This talk is about a minibinder designed against a carrier domain-containing protein from unclassified Limnohabitans.

The target sequence: MELIKDNVRNQIASLLQEHMDIDPVLALQDTLFTELHKDFDSLSLLELQLLLEKEFEMEFDGLDRTAKMPTNVSEMADALIREHVLYLQRQAKKQIAKPDKSSESAAG

The starting binder, our first template: SRRRLRLARRLLRRLDPDSNPAWPAFVAEYAERNGATSPAEYAEADRQLRRRAPRKRERLLPVFLREN

Here is the predicted structure of the unmutated complex.
């Protein structure tokens, strides 16, 4: 429900370790991604983004076109928390546009 | 299962150079971070990313289809 930055940072470090063989201790020190692994590139960031969408059951929207690319774990965590708020707002707008869908099903 | 399929489609689209409209920006950022200054170096960066993307898709697709 509510994302706590330290918990998000730990999950990012765990995903970096599992999928990219990156040392989570160095990652949690906010070492630049390019210093953690010389071949860390835009596809690595995209991979991390997709893994986070799966883990946190959310979707980034427009991040790859307009947002600054995060350079370390804390910046990635900030981006995730920001996108999670936006995702929840989009979901809430869907409920406002269809306010009686859930209650009609329950009432019916 | 519908969410897993949706995420898998999103994965396939985002890691496909021909389907992701942000692909040129990924190439440019990769090339510039590696000191590219010529069209040939940008073209090499594009080739390198195009070789890496299918392997990432193949590795990640089972992760997105697996039920946890």
């Amino acid at each position: 429900m509510e994302l706590i930055k330290d918990n998000v940072r730990n999950q990012i470090a765990s995903l970096l370790q599992e999928h990219m063989d990156i040392d989570p201790v160095l990652a949690l020190q906010d070492t630049l991604f390019t210093e953690l692994h010389k071949d860390f590139d835009s596809l690595s960031l995209l991979e991390l983004q997709l893994l986070l969408e799966k883990e946190f059951e959310m979707e980034f929207d427009g991040l790859d076109r307009t947002a600054k690319m995060p350079t370390n774990v804390s910046e990635m965590a900030d981006a995730l928390i920001r996108e999670h708020v936006l995702y929840l707002q989009r979901q809430a707008k869907k409920q406002i546009a269809k306010p009686d869908k859930s209650s009609e099903s329950a009432a019916g | 299962s519908r969410r897993r399929l949706r995420l898998a489609r999103r994965l396939l689209r985002r890691l496909d150079p021909d389907s992701n409209p942000a692909w040129p920006a990924f190439v440019a950022e990769y090339a510039e971070r590696n000191g590219a200054t010529s069209p040939a170096e940008y073209a090499e960066a594009d080739r390198q990313l195009r070789r890496r993307a299918p392997r990432k898709r193949e590795r990640l697709l089972p992760v997105f289809l697996r039920e946890n």

Every structure and every effect on binding described here was computed by a structure prediction model that scored the interface; none of it was measured.

The first variant was V63R, in the binder's third helix. In terms of binding the target, the mutation presumably made the binder far inferior to the template, which stayed as it was. In the template, Val63 rested against the target's His19. With arginine there, the model could no longer place the binder with confidence, so the new contacts can't be read. The swap put a long, charged side chain where a small hydrophobic one had been. Yet the target's acidic Glu18 lies close by, so charge alone doesn't explain the loss.

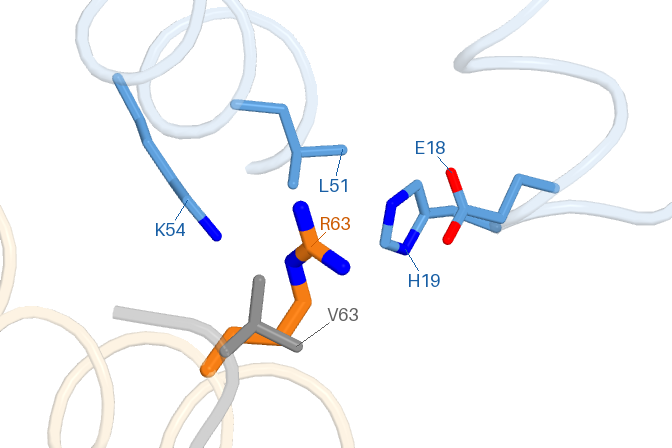
V63R close-up, with the old binder side chain in gray, the new one in orange, and target residues including Glu18, His19, Leu51 and Lys54 in blue. Throughout, dashed lines are the polar contacts of just the one model drawn; only those that persist from model to model count as bonds in the text.

The same position was then given the opposite charge, in V63E. What this variant did to binding, relative to the template, was to reduce it severely, according to the prediction. The template was kept. Again the contact between binder Val63 and target His19 was replaced by a placement too uncertain to interpret. A likely contributor is repulsion between the new glutamate and the target's Glu18, since both carry negative charge.

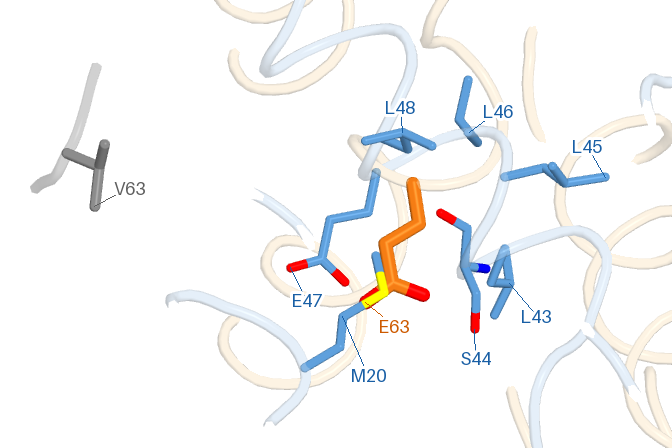
V63E laid onto the earlier design's pose, with target residues including Leu43, Leu46 and Glu47 drawn.

Next came F26Q, in the binder's second helix. F26Q and its predicted consequence for complex formation with the target: a large loss, and no change of template. Phe26 had been nestled against the target's Ser42, Leu46 and Asp64. The glutamine variant gave no trustworthy arrangement at all. Glutamine is polar and has no aromatic ring, so it probably made a poorer partner for a surface that includes Leu46.

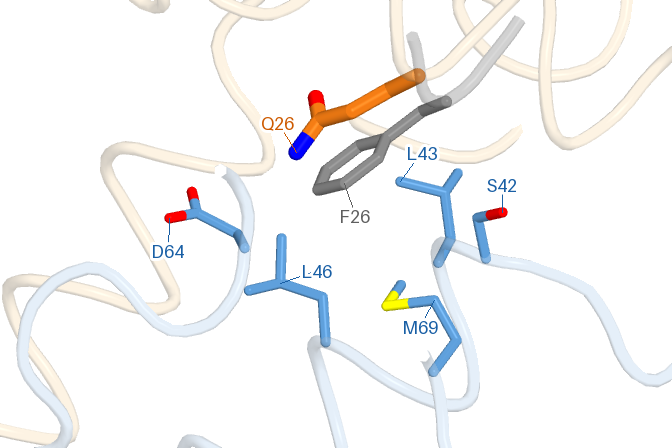
F26Q laid onto the earlier design's pose, beside target residues Ser42, Leu43, Leu46, Asp64 and Met69.

L60K took us back to the third helix. The mutation was predicted to compromise affinity for the target badly, and the template stood. Leu60 had been in contact with the target's Glu47 and Leu51. A lysine might have been expected to pair with Glu47, but the model found no dependable pose for it. The inference is that losing a hydrophobic side chain next to Leu51 cost more than the new charge could return.

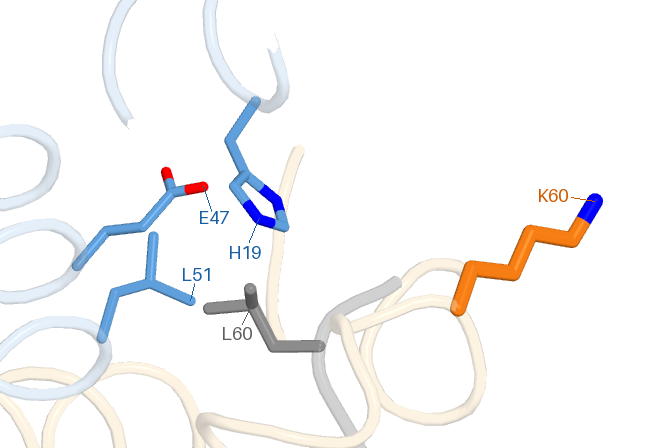
L60K laid onto the earlier design's pose, with target residues His19, Glu47 and Leu51.

The following variant carried two mutations, R6M/F26H. Where they were made, this binder's predicted affinity slipped, plainly though not drastically, and the template was retained. In the first helix, Arg6 had formed a salt bridge with the target's Glu59, which an uncharged methionine cannot do. Phe26 had its contacts with target Ser42, Leu46 and Asp64, and histidine is smaller and more polar. Either change could have hurt. With the two made together and the placement uncertain, the loss can't be divided between them.

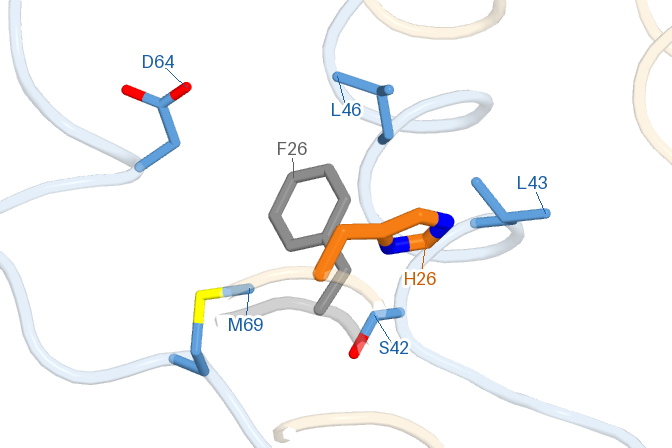
F26H laid onto the earlier design's pose, with target residues Ser42, Leu43, Leu46, Asp64 and Met69.

N20K/E29R altered two residues at the margin of the interface. In terms of binding the target, the pair presumably left the binder far inferior to the template, which did not change. Asn20, in a loop, had only grazed the target's Leu46, and Glu29, in the second helix, had only grazed Ser42. Both replacements brought positive charge, and neither could be placed reliably. Such slight starting contacts don't explain so large a drop.

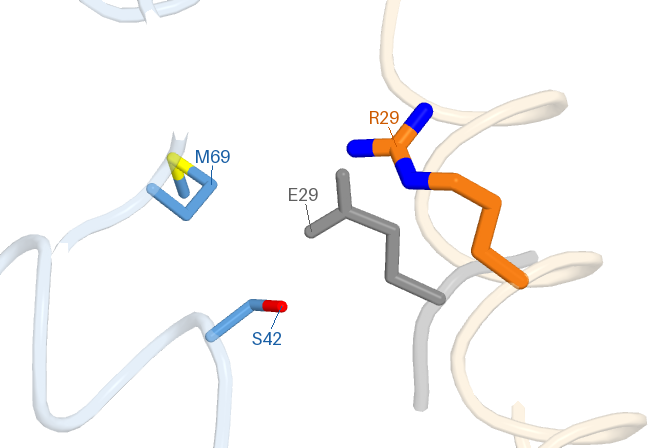
E29R laid onto the earlier design's pose, near target residues Ser42 and Met69.

Then came R59K/F64L, both in the third helix. What this variant did to binding, relative to the template, was to reduce it, by a clear margin in the prediction. The template was not replaced. Arg59 had held a salt bridge to the target's Glu47, while Phe64 had sat against Leu50, Leu51 and Lys54. Lysine keeps the positive charge and leucine stays hydrophobic, so both were mild substitutions, yet confidence in the pose was lost. The missing aromatic ring may have mattered, but the pairing leaves that open.

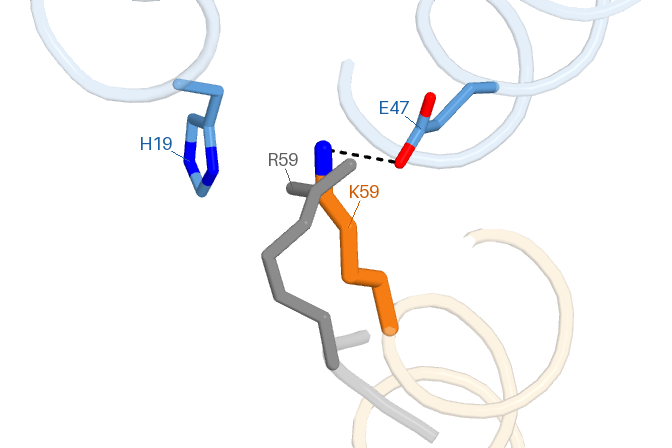
R59K close-up, with target residues His19 and Glu47.

L60I was a gentler change at a position we had already visited. L60I and its predicted consequence for complex formation with the target: a large loss, with the template unchanged. Isoleucine is as hydrophobic as leucine and about the same size, but it branches closer to the backbone. The template's contacts with target Glu47 and Leu51 gave way to an uncertain placement. Side-chain shape may matter here, though the contacts alone don't account for the size of the effect.

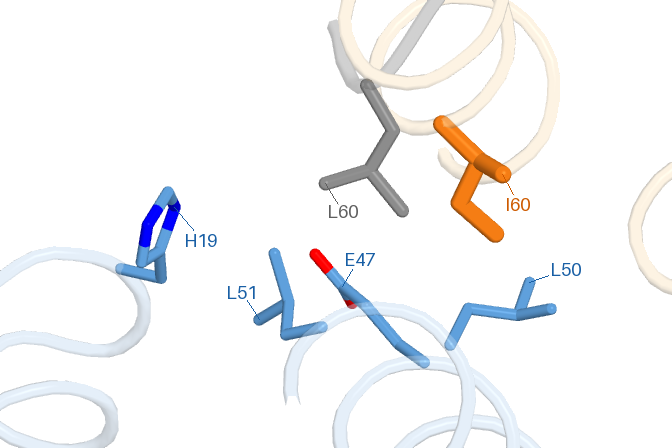
L60I close-up, with target residues His19, Glu47, Leu50 and Leu51.

P54A was made within the third helix, at a residue with no lasting contact to the target. The mutation was predicted to boost affinity for the target by a wide margin, and it became the new template. Ala54 didn't touch the target either. The differences appeared elsewhere: binder Arg52 now lay against target Leu43 and hydrogen-bonded to Ser44, while Trp23 gave up its own contact with Leu43. Glu29 also came near Asp41, a pairing of like charges. Proline tends to disrupt helices and alanine favors them, so the gain probably came through a better-formed helix rather than a new contact at position 54.

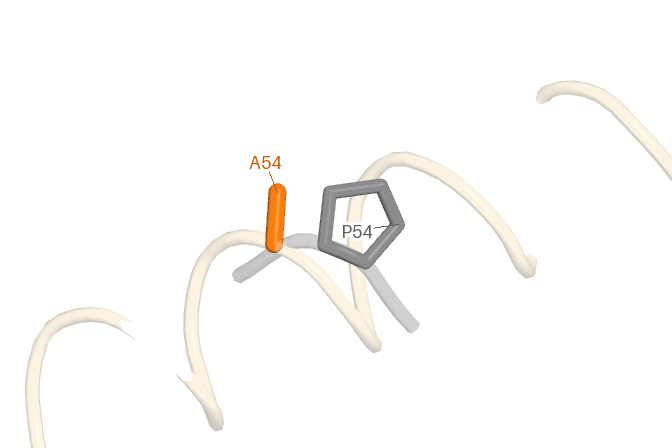
P54A close-up, where no target residue is near enough to be drawn.

On this new template, F26S/Y30K changed two residues of the second helix. Where they were made, this binder's predicted affinity fell steeply, and the P54A template was kept. Phe26 had been lying against the target's Ser42, Leu43 and Leu46, and Tyr30 had made only slight contact with Asp41. Serine is small and polar, so it could hardly replace the phenylalanine's hydrophobic contact. Lysine at 30 might have suited Asp41, but the pose was too uncertain to show it, and the two effects can't be separated.

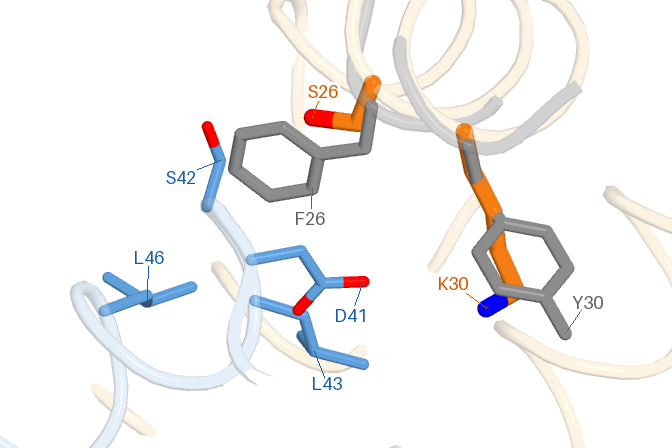
F26S and Y30K laid onto the earlier design's pose, with target residues Asp41, Ser42, Leu43 and Leu46.

Y42I/F64H came next, in the third helix. In terms of binding the target, this pair presumably made the binder far inferior to the template, which remained in place. Tyr42 had no steady contact with the target. Phe64 did, against Leu50, Leu51 and Lys54. Histidine is more polar than phenylalanine and probably fits less well beside two leucines. Still, the model settled on no reliable pose, and the part played by Y42I is unknown.

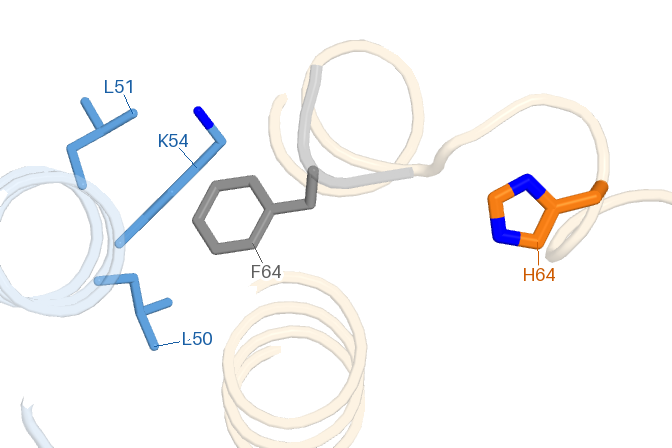
F64H laid onto the earlier design's pose, with target residues Leu50, Leu51 and Lys54.

E29Q/R33Y touched two polar residues of the second helix. What this variant did to binding, relative to the template, was to reduce it sharply, again by prediction, so the template held. Glu29 had sat uncomfortably near the target's Asp41, but it also hydrogen-bonded to Ser42, through both that residue's side chain and its backbone. Arg33 had hydrogen-bonded to the backbone of Phe40. Losing some of these bonds may explain the drop, but without a confident pose we can't say which.

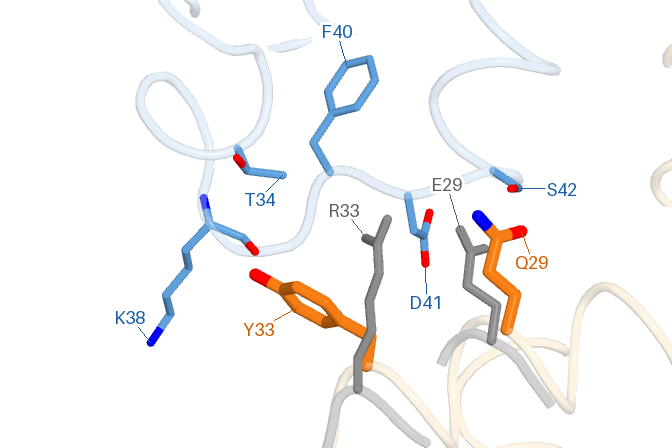
E29Q and R33Y laid onto the earlier design's pose, with target residues Thr34, Lys38, Phe40, Asp41 and Ser42.

R3K/L49W joined a change in the first helix to one in the third. R3K/L49W and its predicted consequence for complex formation with the target: a large loss, and the template was retained. This time the contacts could be read. Lys3 formed a salt bridge with the target's Glu57, in place of arginine's hydrogen bond to that residue's backbone. Trp49 reached both Ser42 and Leu43, where leucine had touched only Leu43. Meanwhile, binder Phe26 lost Leu43, and Glu29 lost its bond to the backbone of Ser42. The bulk of tryptophan may have disturbed these neighbors, though R3K can't be ruled out.

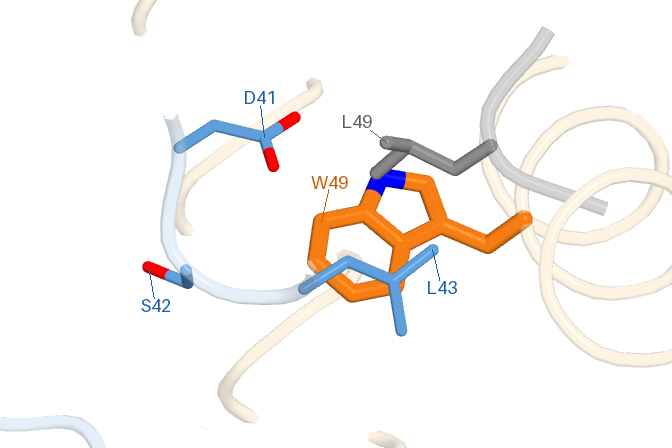
L49W close-up, with target residues Asp41, Ser42 and Leu43.

L49D tested position 49 alone. The mutation was predicted to spare affinity for the target, leaving the binder about level with the template, which was not replaced. Aspartate gave up leucine's contact with target Leu43 and came near Asp41, another negative charge. Binder Arg52 also lost its hydrogen bond to Ser44, while Glu29 settled against Asp41 and Ser42. On paper this looks unfavorable, so the leucine's contact was probably contributing little.

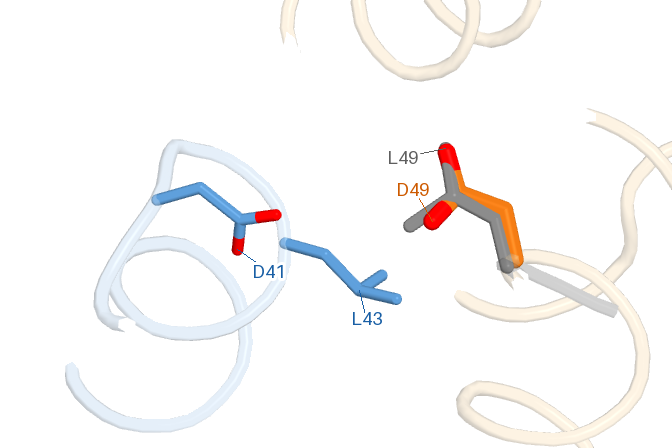
L49D close-up, with target residues Asp41 and Leu43.

R52K followed, also in the third helix. Where it was made, this binder's predicted affinity was preserved, and the template stayed. Arg52 had combined a salt bridge to the target's Asp41 with a contact to Leu43 and a hydrogen bond to Ser44. Lysine retained only the salt bridge, while binder Trp23 regained contact with Leu43. The shared positive charge beside Asp41 is the likely reason that the swap was tolerated.

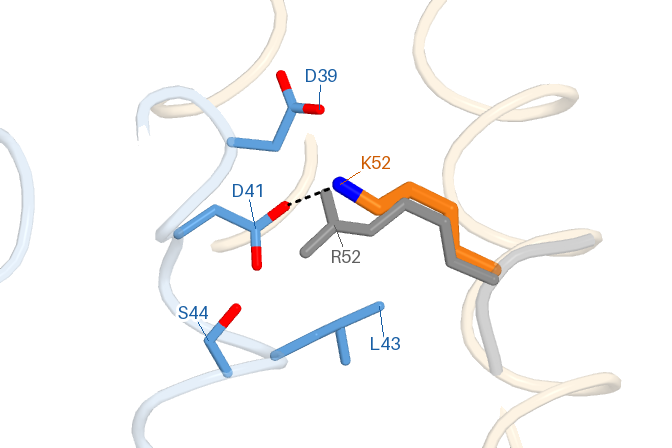
R52K close-up, with target residues Asp39, Asp41, Leu43 and Ser44.

R3H returned to the first helix. In terms of binding the target, it presumably left the binder on par with the template, which was carried on unchanged. Arg3 had leaned on the target's Glu57 and hydrogen-bonded to its backbone. Histidine made only faint contact with Glu57 and Tyr87. Binder Arg33 gained a hydrogen bond to the backbone of Lys38, while Arg52 lost its bond to Ser44. The arginine's contacts at this edge of the interface were apparently dispensable.

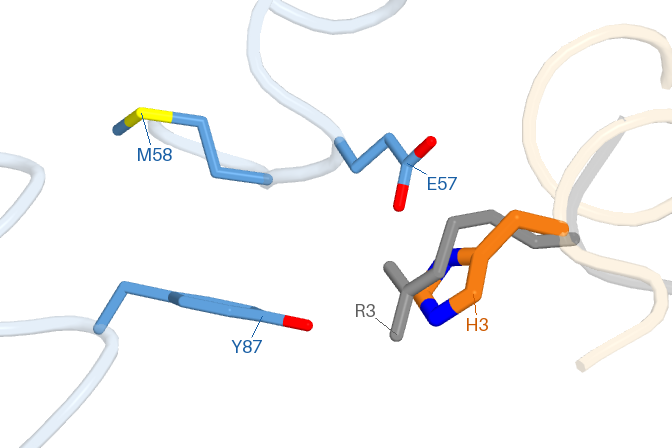
R3H close-up, with target residues Glu57, Met58 and Tyr87.

A22M/V63R paired a second-helix change with the arginine first tried at position 63. What this variant did to binding, relative to the template, was to improve it, plainly, in the prediction, so it became the new template. Met22 only skimmed the target's Asp64. Arg63 formed a salt bridge with Glu18 and lay along His19 and Leu51, whereas Val63 had merely brushed Lys54. Opposite charges at 63 and Glu18 offer a sensible reason for the gain, but A22M may have shared in it. The same arginine had failed on the original template, so its value seems to depend on the surrounding design.

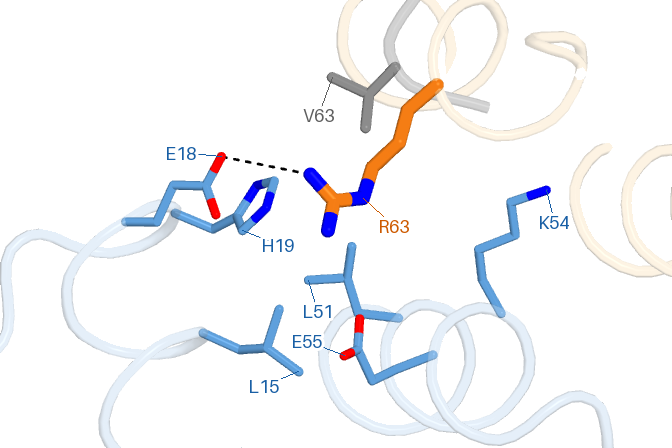
V63R close-up, with target residues including Glu18, His19, Leu51, Lys54 and Glu55.

That made the design carrying P54A/A22M/V63R the best overall, predicted to bind far better than the starting binder.

The final sequence: SRRRLRLARRLLRRLDPDSNPMWPAFVAEYAERNGATSPAEYAEADRQLRRRAARKRERLLPRFLREN

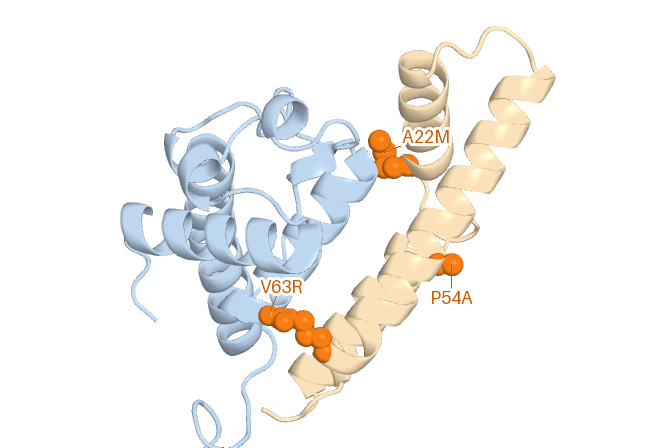
The whole final complex, with the target in pale blue, the binder in pale orange, and the side chains that differ from the start as orange spheres.

So what does this target want from a binder? The predictions favor a hydrophobic core ringed by positive charge. At position 26, phenylalanine against target Ser42 and Leu46 was the safest choice: glutamine alone was costly, and histidine and serine each appeared in losing pairs. At 60, leucine beside Glu47 and Leu51 outdid both lysine and isoleucine. Phenylalanine at 64, near Leu50 and Leu51, also looks worth keeping, although it was only ever changed alongside another residue.

Around that core, the modelled salt bridges point to basic side chains: Arg10 and Arg14 toward target Glu53, Lys56 and Arg59 toward Glu47, and Arg52 toward Asp41, where lysine served equally well. At 63, glutamate is best avoided, while arginine facing Glu18 is favored only in the later setting, with Ala54 and Met22 present. Glu29 and Arg33 are best left alone together, since their joint replacement was costly.

Positions 3 and 49 appear more forgiving, as histidine and aspartate, respectively, were tolerated there, but the R3K/L49W pair was not. Finally, the predictions favor alanine over proline at 54, a reminder that a residue can matter greatly without touching the target.